# A minibinder against argininosuccinate lyase

The target is a protein annotated as argininosuccinate lyase from an Ignavibacteria bacterium, possibly a single domain of it. Its site combines several strands with loops of mixed polar and hydrophobic character. All structures and binding changes here are computed predictions, not observations.

Target sequence: MKKAFYLAVFAVLFFAASQEVSAQAAQDFTLVNQTGVSIYQLHVSPSDTKMWGDDVLASGVLNSGTQTGIVFSPANEVCLYDIKVTDKDGSSLYWTGVDLCKYAEITLYYDFDKAEGTATFK

Starting binder, 91 residues: LNAYIKLALKQFKEYAKKQGLKGDPKIAADLFLEMQFELKDAGASKLAEDRVYAKYRKLAEKNGIDFDDFLDLQERFWRSPDSPNLIKKPQ

In silico complex, binder last:
Amino acid sequence: MKKAFYLAVFAVLFFAASQEVSAQAAQDFTLVNQTGVSIYQLHVSPSDTKMWGDDVLASGVLNSGTQTGIVFSPANEVCLYDIKVTDKDGSSLYWTGVDLCKYAEITLYYDFDKAEGTATFK
Amino acid sequence: LNAYIKLALKQFKEYAKKQGLKGDPKIAADLFLEMQFELKDAGASKLAEDRVYAKYRKLAEKNGIDFDDFLDLQERFWRSPDSPNLIKKPQ
């Protein structure tokens, strides 16, 4: 199990109470992959920044039909983010100006006939 | 430059010194910043992204910086507590 919420230091049974200690950032969101392809890289960075930073998935893969939680480390007040997802072959989809202070769930779709990605925001 | 970019540049320069990257740390930090700008400007274009990697490989090597070591250093930087990473990695 590669992403074993291994311990769930997270070890849910022994540390359920300790899991309640941290405040969540307003920008935390769920990314839902409904594109039909696996996502190998995810980049999320503030819209006013000219840097992507590092791949949020690291060595992980977000398979189509699955989802993952994206958790921000420190509380910050930046709401607008750009989001890029990249498949196994290096092809990418890109959304700009996403208000992560307003939306907490992003679902990604891809139309293979039109070669177009779309997203919904909730 | 906004505050996030300024901090990332400063911290990367210090990180390159600490990790002993071959080459001038100031040059490495400048290349890091410029490459990050061009990677974000490339958006979703794989062609543009590949050209950025090819360009910066040549620039790094001209300045005595091994590009594969440079990329490895960037990856280690972003995962280190020295970086201003805003998002926690999945476990």

The binder's helices meet the target loop spanning S47 to A58, while its tail lies along target V71 to S73. Each trial makes replacements in the binder and is compared with the parent sequence, the best design up to that point.

## Trial 1: N2Q

N2Q is predicted to make binding weaker. Binder N2, near the chain's start, hydrogen-bonds to target T49. Glutamine offers the same amide on a longer arm, which may fit poorly, but the variant has no reliable pose to confirm this. Asparagine stays.

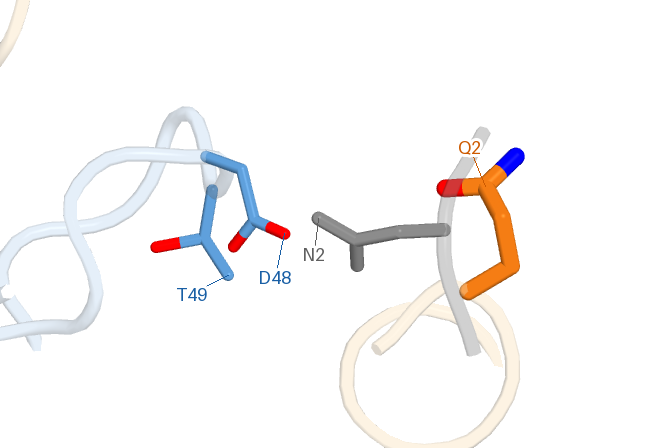
N2Q beside target D48 and T49, with the old side chain gray, the new one orange and target residues blue. The close-ups each come from a single predicted structure, whose polar contacts are dashed; the text follows the consensus of the predictions, so the two can differ.

## Trial 2: K89I

K89I is evaluated for its effect on binding, and the prediction is unfavorable. In the binder's tail, K89 forms a salt bridge with target D54 and rests against target V56. Isoleucine cannot pair with a carboxylate, a plausible cost, although the variant's placement is uncertain. Lysine is kept.

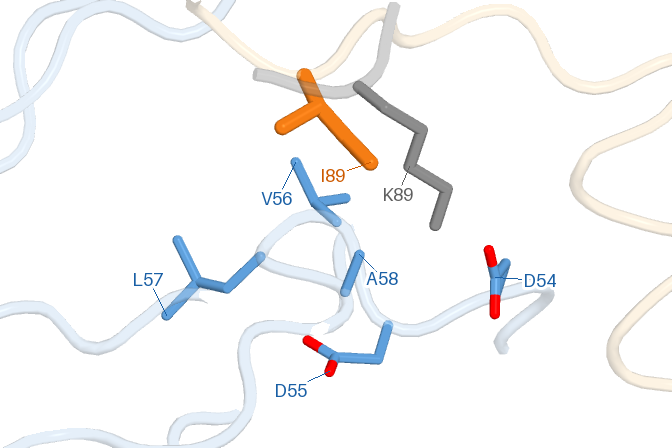
K89I with target D54 through A58.

## Trial 3: I5E

For binding to the target, I5E is predicted to be highly beneficial. In helix 1, glutamate preserves isoleucine's packing against target T49 and M51 and adds a hydrogen bond to the target K50 backbone. Binder L33 also gains contact with M51. The carboxylate probably helps by satisfying an exposed backbone amide. I5E enters the parent sequence.

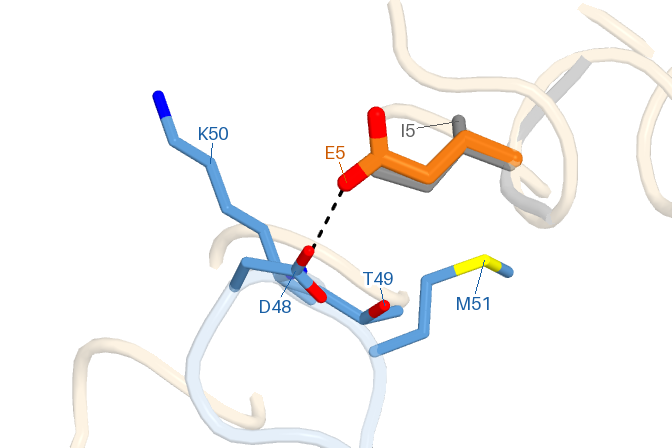
I5E with target D48, T49, K50 and M51.

## Trial 4: A44Y

A44Y makes modelled binding weaker. Both side chains touch target S92 and Y94 from a binder loop, so the ring finds no new partner, while binder P90 loses target L57. The extra bulk may shift the binder slightly. Alanine remains.

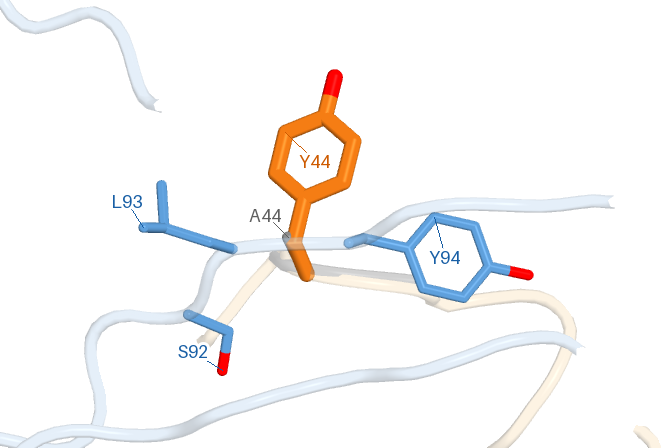
A44Y with target S92, L93 and Y94.

## Trial 5: K40Q

The computed verdict on K40Q is strongly unfavorable. From helix 2, binder K40 hydrogen-bonds to target S45 and the backbone of P46 and T49, and forms a salt bridge with D82. It also lies against target K50, M51 and W52. Shorter, neutral glutamine presumably cannot sustain this network, and no dependable pose emerges. K40 is retained.

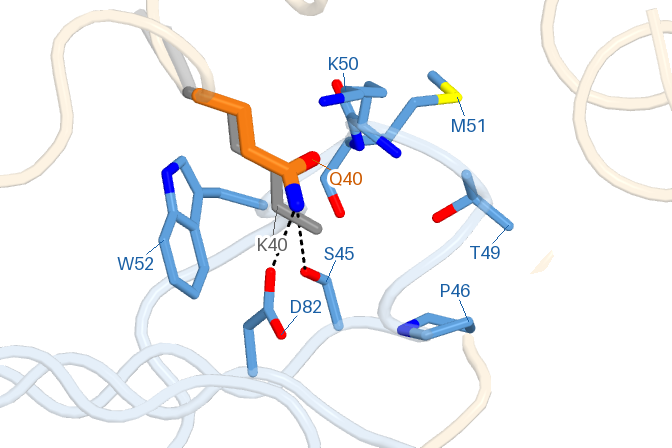
K40Q with target S45, P46, T49, W52 and D82.

## Trial 6: Q36M/W78F/R79S

For predicted binding, Q36M/W78F/R79S is very detrimental. In helix 2, methionine keeps glutamine's contact with target M51. In helix 4, the smaller ring at 78 holds target D54 but loses M51 and G53, while serine at 79 gives up the D54 salt bridge and target A58. Binder L33, A44 and K46 also lose contacts. The blame cannot be divided, and none is adopted.

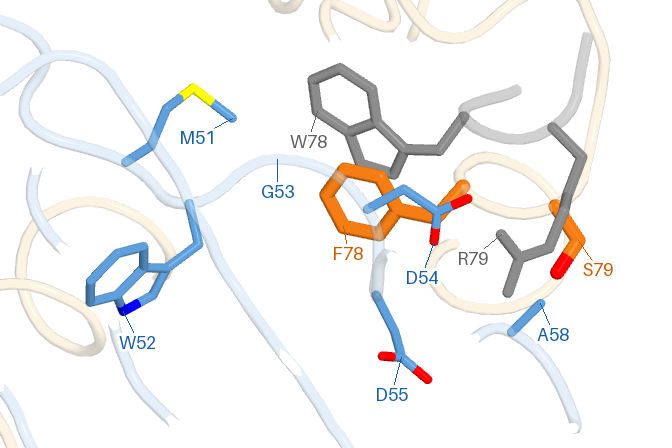
W78F/R79S with target M51, G53, D54 and A58.

## Trial 7: R79K

R79K leaves predicted binding about the same. Arginine pairs with target D54 and touches A58, whereas lysine only grazes D54. This salt bridge therefore seems dispensable, perhaps because binder K89 also pairs with D54. The parent sequence keeps arginine.

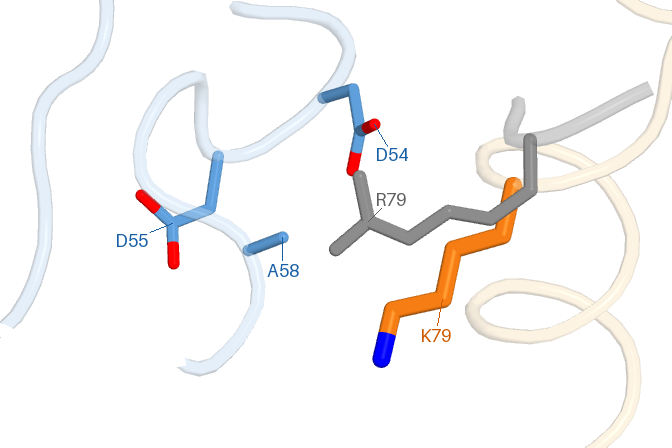
R79K with target D54, D55 and A58.

## Trial 8: E5Y/L33F/K46R

On evaluation, E5Y/L33F/K46R is predicted to be strongly unfavorable. Tyrosine at 5 retains target M51 but loses T49 and the K50 backbone bond. Phenylalanine at 33, in helix 2, leaves M51, and arginine at 46, in helix 3, trades target G90 for a bond to the D89 backbone. Binder N2 and Y4 also lose T49. Removing glutamate is a likely contributor, though not isolated here, and the set is discarded.

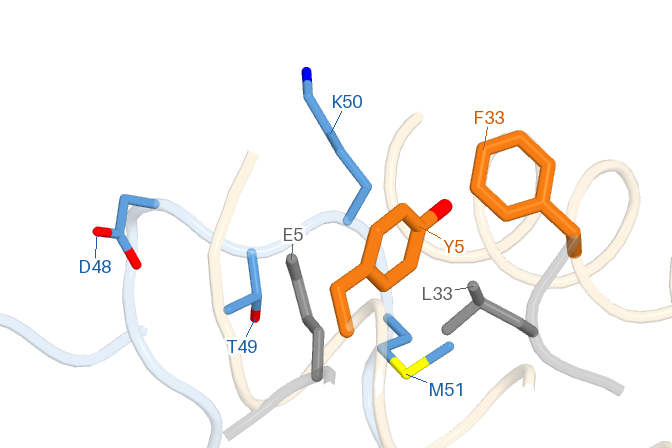
E5Y/L33F with target T49, K50 and M51.

## Trial 9: K40D

For binding, K40D is expected to be severely detrimental. Aspartate substitutes a short, negative side chain for the lysine that paired with target D82 and donated hydrogen bonds. Repulsion is a reasonable inference, though the variant cannot be placed reliably. Lysine stays.

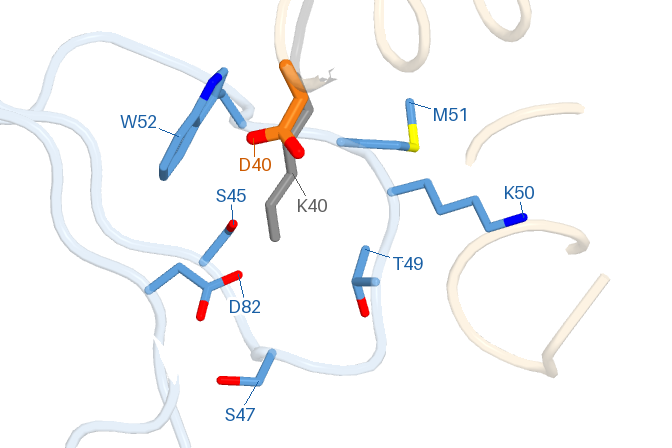
K40D, laid onto the parent's pose, with target S45, T49, W52 and D82.

## Trial 10: L39F/K40R/K89Q

L39F/K40R/K89Q makes computed binding much weaker. In helix 2, phenylalanine at 39 packs against target W52, which leucine only brushed. Arginine at 40 preserves lysine's polar contacts and adds a bond to the target M51 backbone. Glutamine at 89, however, loses the D54 salt bridge and most contact with V56. Binder N2, L33 and I87 lose contacts too. No single cause is established, and the parent sequence stands.

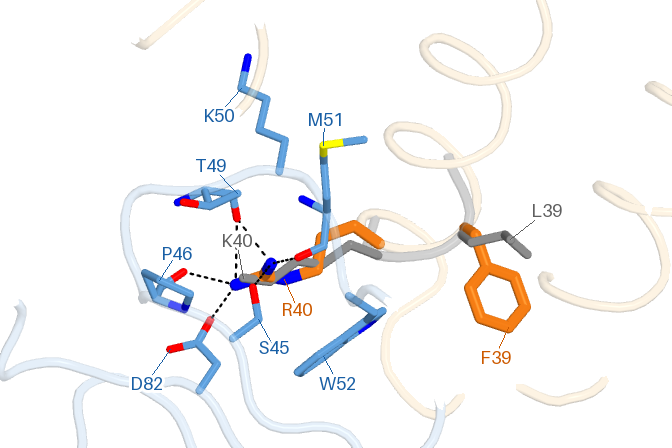
L39F/K40R with target S45, M51, W52 and D82.

## Trial 11: K40R/R79Y/I87F

The prediction for K40R/R79Y/I87F is strongly unfavorable. Arginine at 40 keeps target D82 but exchanges the P46 backbone bond for one to M51. Tyrosine at 79 swaps the D54 salt bridge for a bond to the target D55 backbone. In the tail, phenylalanine at 87 meets the same hydrophobic patch as isoleucine: target V44, V56, I70 and F72. Binder K46, K89 and P90 lose contacts, so larger side chains may disturb the fit. None is kept.

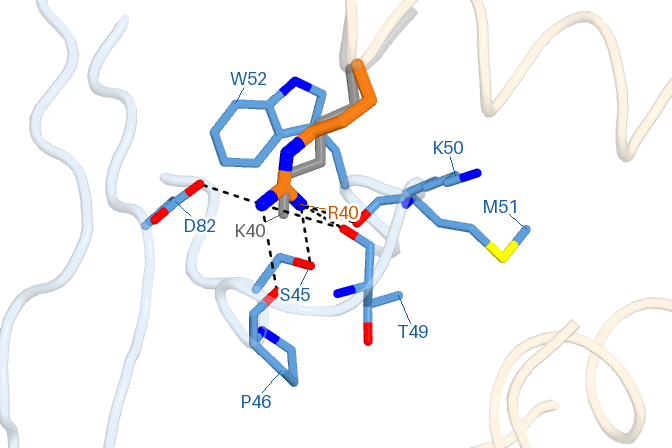
K40R with target S45, P46, T49, M51 and D82.

## Trial 12: F37D

For binding to the target, F37D is predicted to be neutral. In helix 2, aspartate touches target K50 as phenylalanine did, and a backbone-to-backbone hydrogen bond appears. Binder E5 gains packing on K50, but E5 and L33 lose M51, and K89 loses target V56. These changes may cancel, and the ring appears inessential. F37 remains.

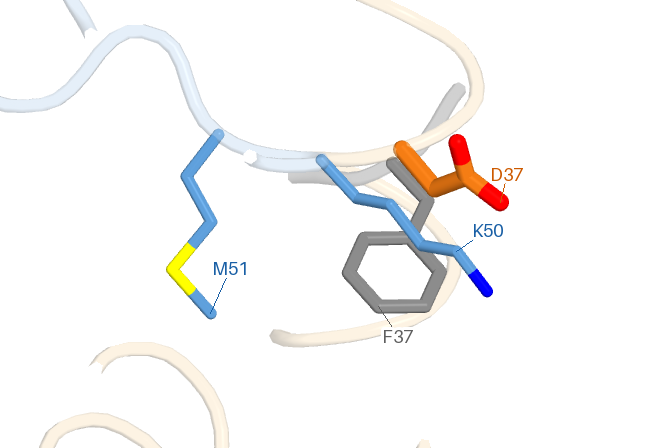
F37D with target K50 and M51.

## Trial 13: Y4R

Y4R is predicted to make binding stronger. Tyrosine in helix 1 lies against target T49 and M51; arginine keeps T49 and reaches P46 instead of M51. Binder L33 also leaves M51. A flexible side chain may suit this loop better, but no new salt bridge appears and the contacts do not clearly explain the gain. Y4R is carried forward.

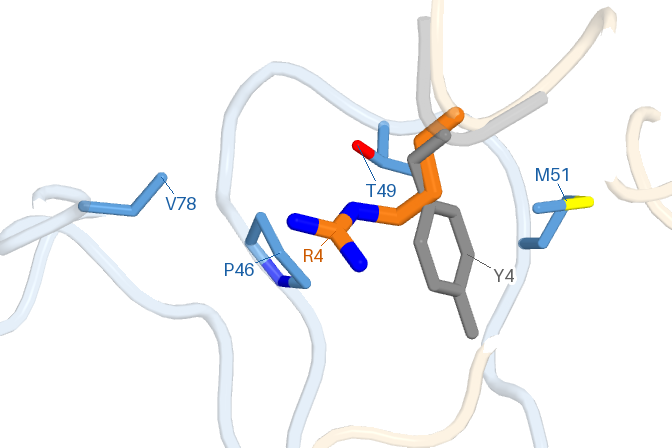
Y4R with target P46, T49, M51 and V78.

## Trial 14: E5L/F37Y/K40A

The modelled effect of E5L/F37Y/K40A is strongly unfavorable. Leucine lacks the carboxylate that bonds to the target K50 backbone, tyrosine adds a hydroxyl to a ring touching K50 and M51, and alanine removes the charge facing target D82. The pose becomes uncertain. Earlier trials make positions 5 and 40 the likelier causes, and the set is dropped.

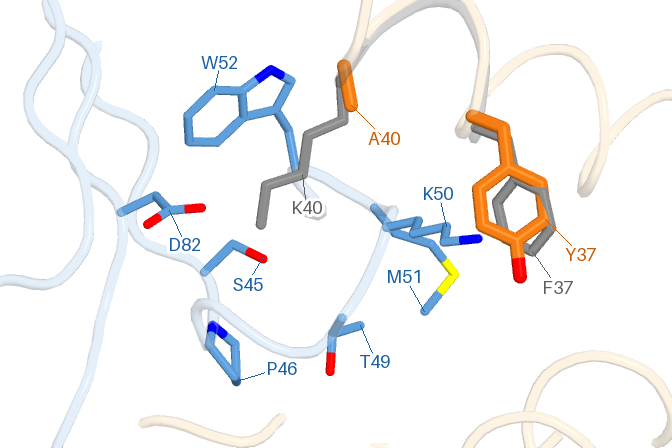
F37Y/K40A, laid onto the parent's pose, with target K50, M51, W52 and D82.

## Trial 15: K6E/A8V/K26E

For predicted binding, K6E/A8V/K26E is beneficial. In helix 1, valine at 8 offers target M51 more hydrophobic surface than alanine. Positions 6 and 26, in helices 1 and 2, have no stable target contact before or after, and binder P90 loses target V56. Closer packing or altered overall charge could be responsible, but the effects are not separated. All three join the parent sequence.

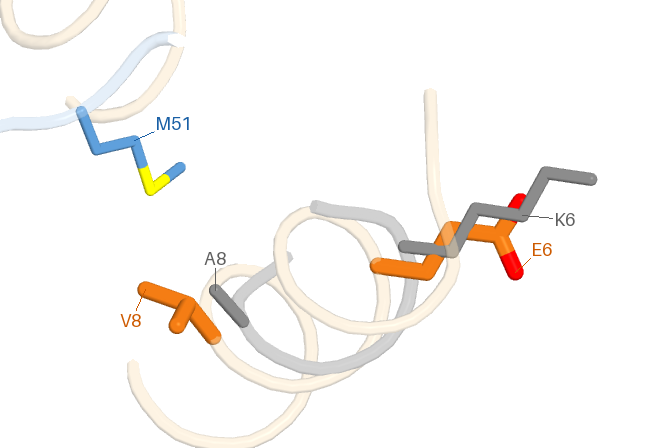
K6E/A8V with target M51.

## Trial 16: F32W

F32W makes modelled binding stronger. In this parent, phenylalanine in helix 2 has no lasting target contact, and tryptophan only skims target M51, while binder R79 loses target A58. The contacts hardly account for the gain; the larger ring might improve the binder's own packing. F32W is adopted.

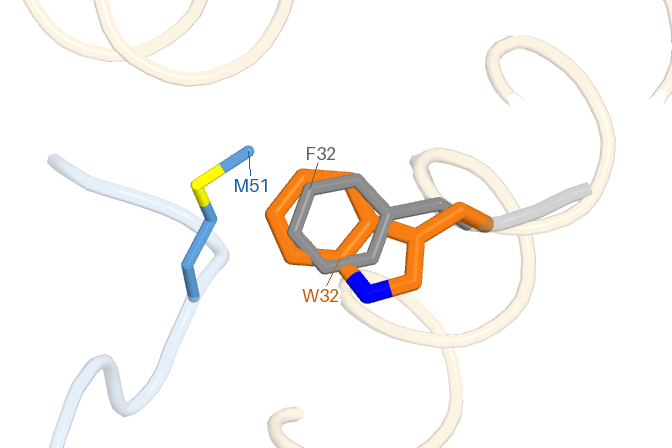
F32W with target M51.

## Trial 17: K40E/A44N/K46Y

K40E/A44N/K46Y is computed to be strongly unfavorable for binding. Glutamate reverses the charge facing target D82, asparagine adds polar bulk where alanine meets target S92, L93 and Y94, and tyrosine replaces the lysine touching target G90. No trustworthy pose results. The charge reversal is the leading suspect, given K40D, but is not isolated. The parent sequence is unchanged.

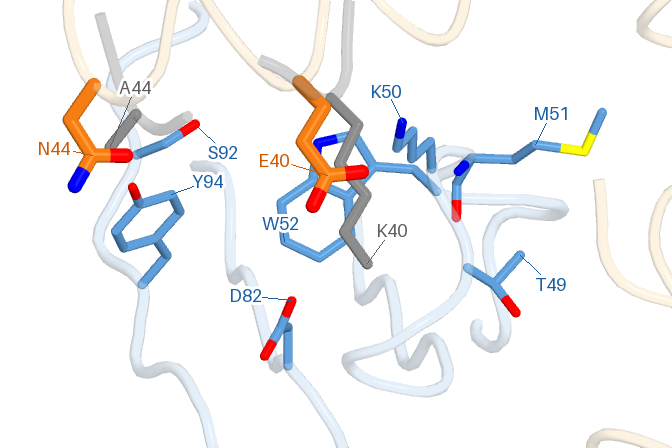
K40E/A44N, laid onto the parent's pose, with target W52, D82, S92 and Y94.

## The resulting design

The best design overall carries Y4R/I5E/K6E/A8V/K26E/F32W. Its modelled interface is confident, and its predicted binding is far better than that of the starting binder.

Final sequence: LNAREELVLKQFKEYAKKQGLKGDPEIAADLWLEMQFELKDAGASKLAEDRVYAKYRKLAEKNGIDFDDFLDLQERFWRSPDSPNLIKKPQ

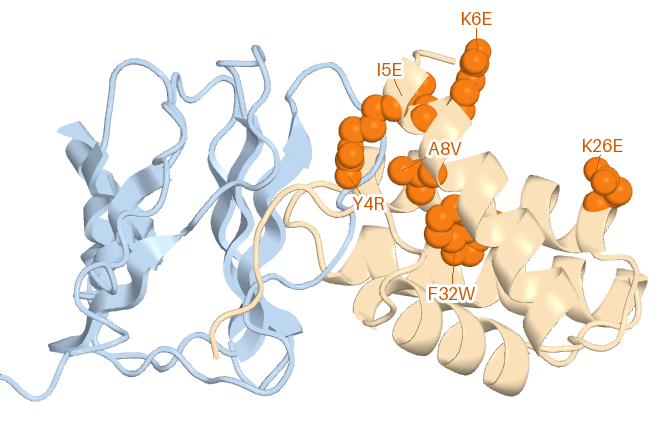
The final complex, with the target pale blue, the binder pale orange and the replaced side chains as orange spheres.

## What the target wants

The predictions favor lysine at binder position 40, joining target D82, S45 and the neighboring backbone. Shorter, neutral or acidic side chains lose a reliable pose, while arginine, tried only in combinations, belongs to designs that fare poorly.

Along target T49 to M51, they favor asparagine at 2, arginine at 4 and especially glutamate at 5 as a hydrogen-bond acceptor. Tryptophan at 32 helps, and valine at 8 belongs to a favorable set. Positions 37 and 79 tolerate the single replacements tried.

Elsewhere, the modelled interface rests on a small side chain at binder 44, tryptophan at 78, hydrophobic I87 and lysine at 89 facing target D54. The tail's backbone bonds to target V71 and S73, and binder E49's salt bridge with target K84, are present but untested. The predictions argue against replacing K40, putting bulk at 44, lengthening N2 or exchanging K89 for a hydrophobic residue.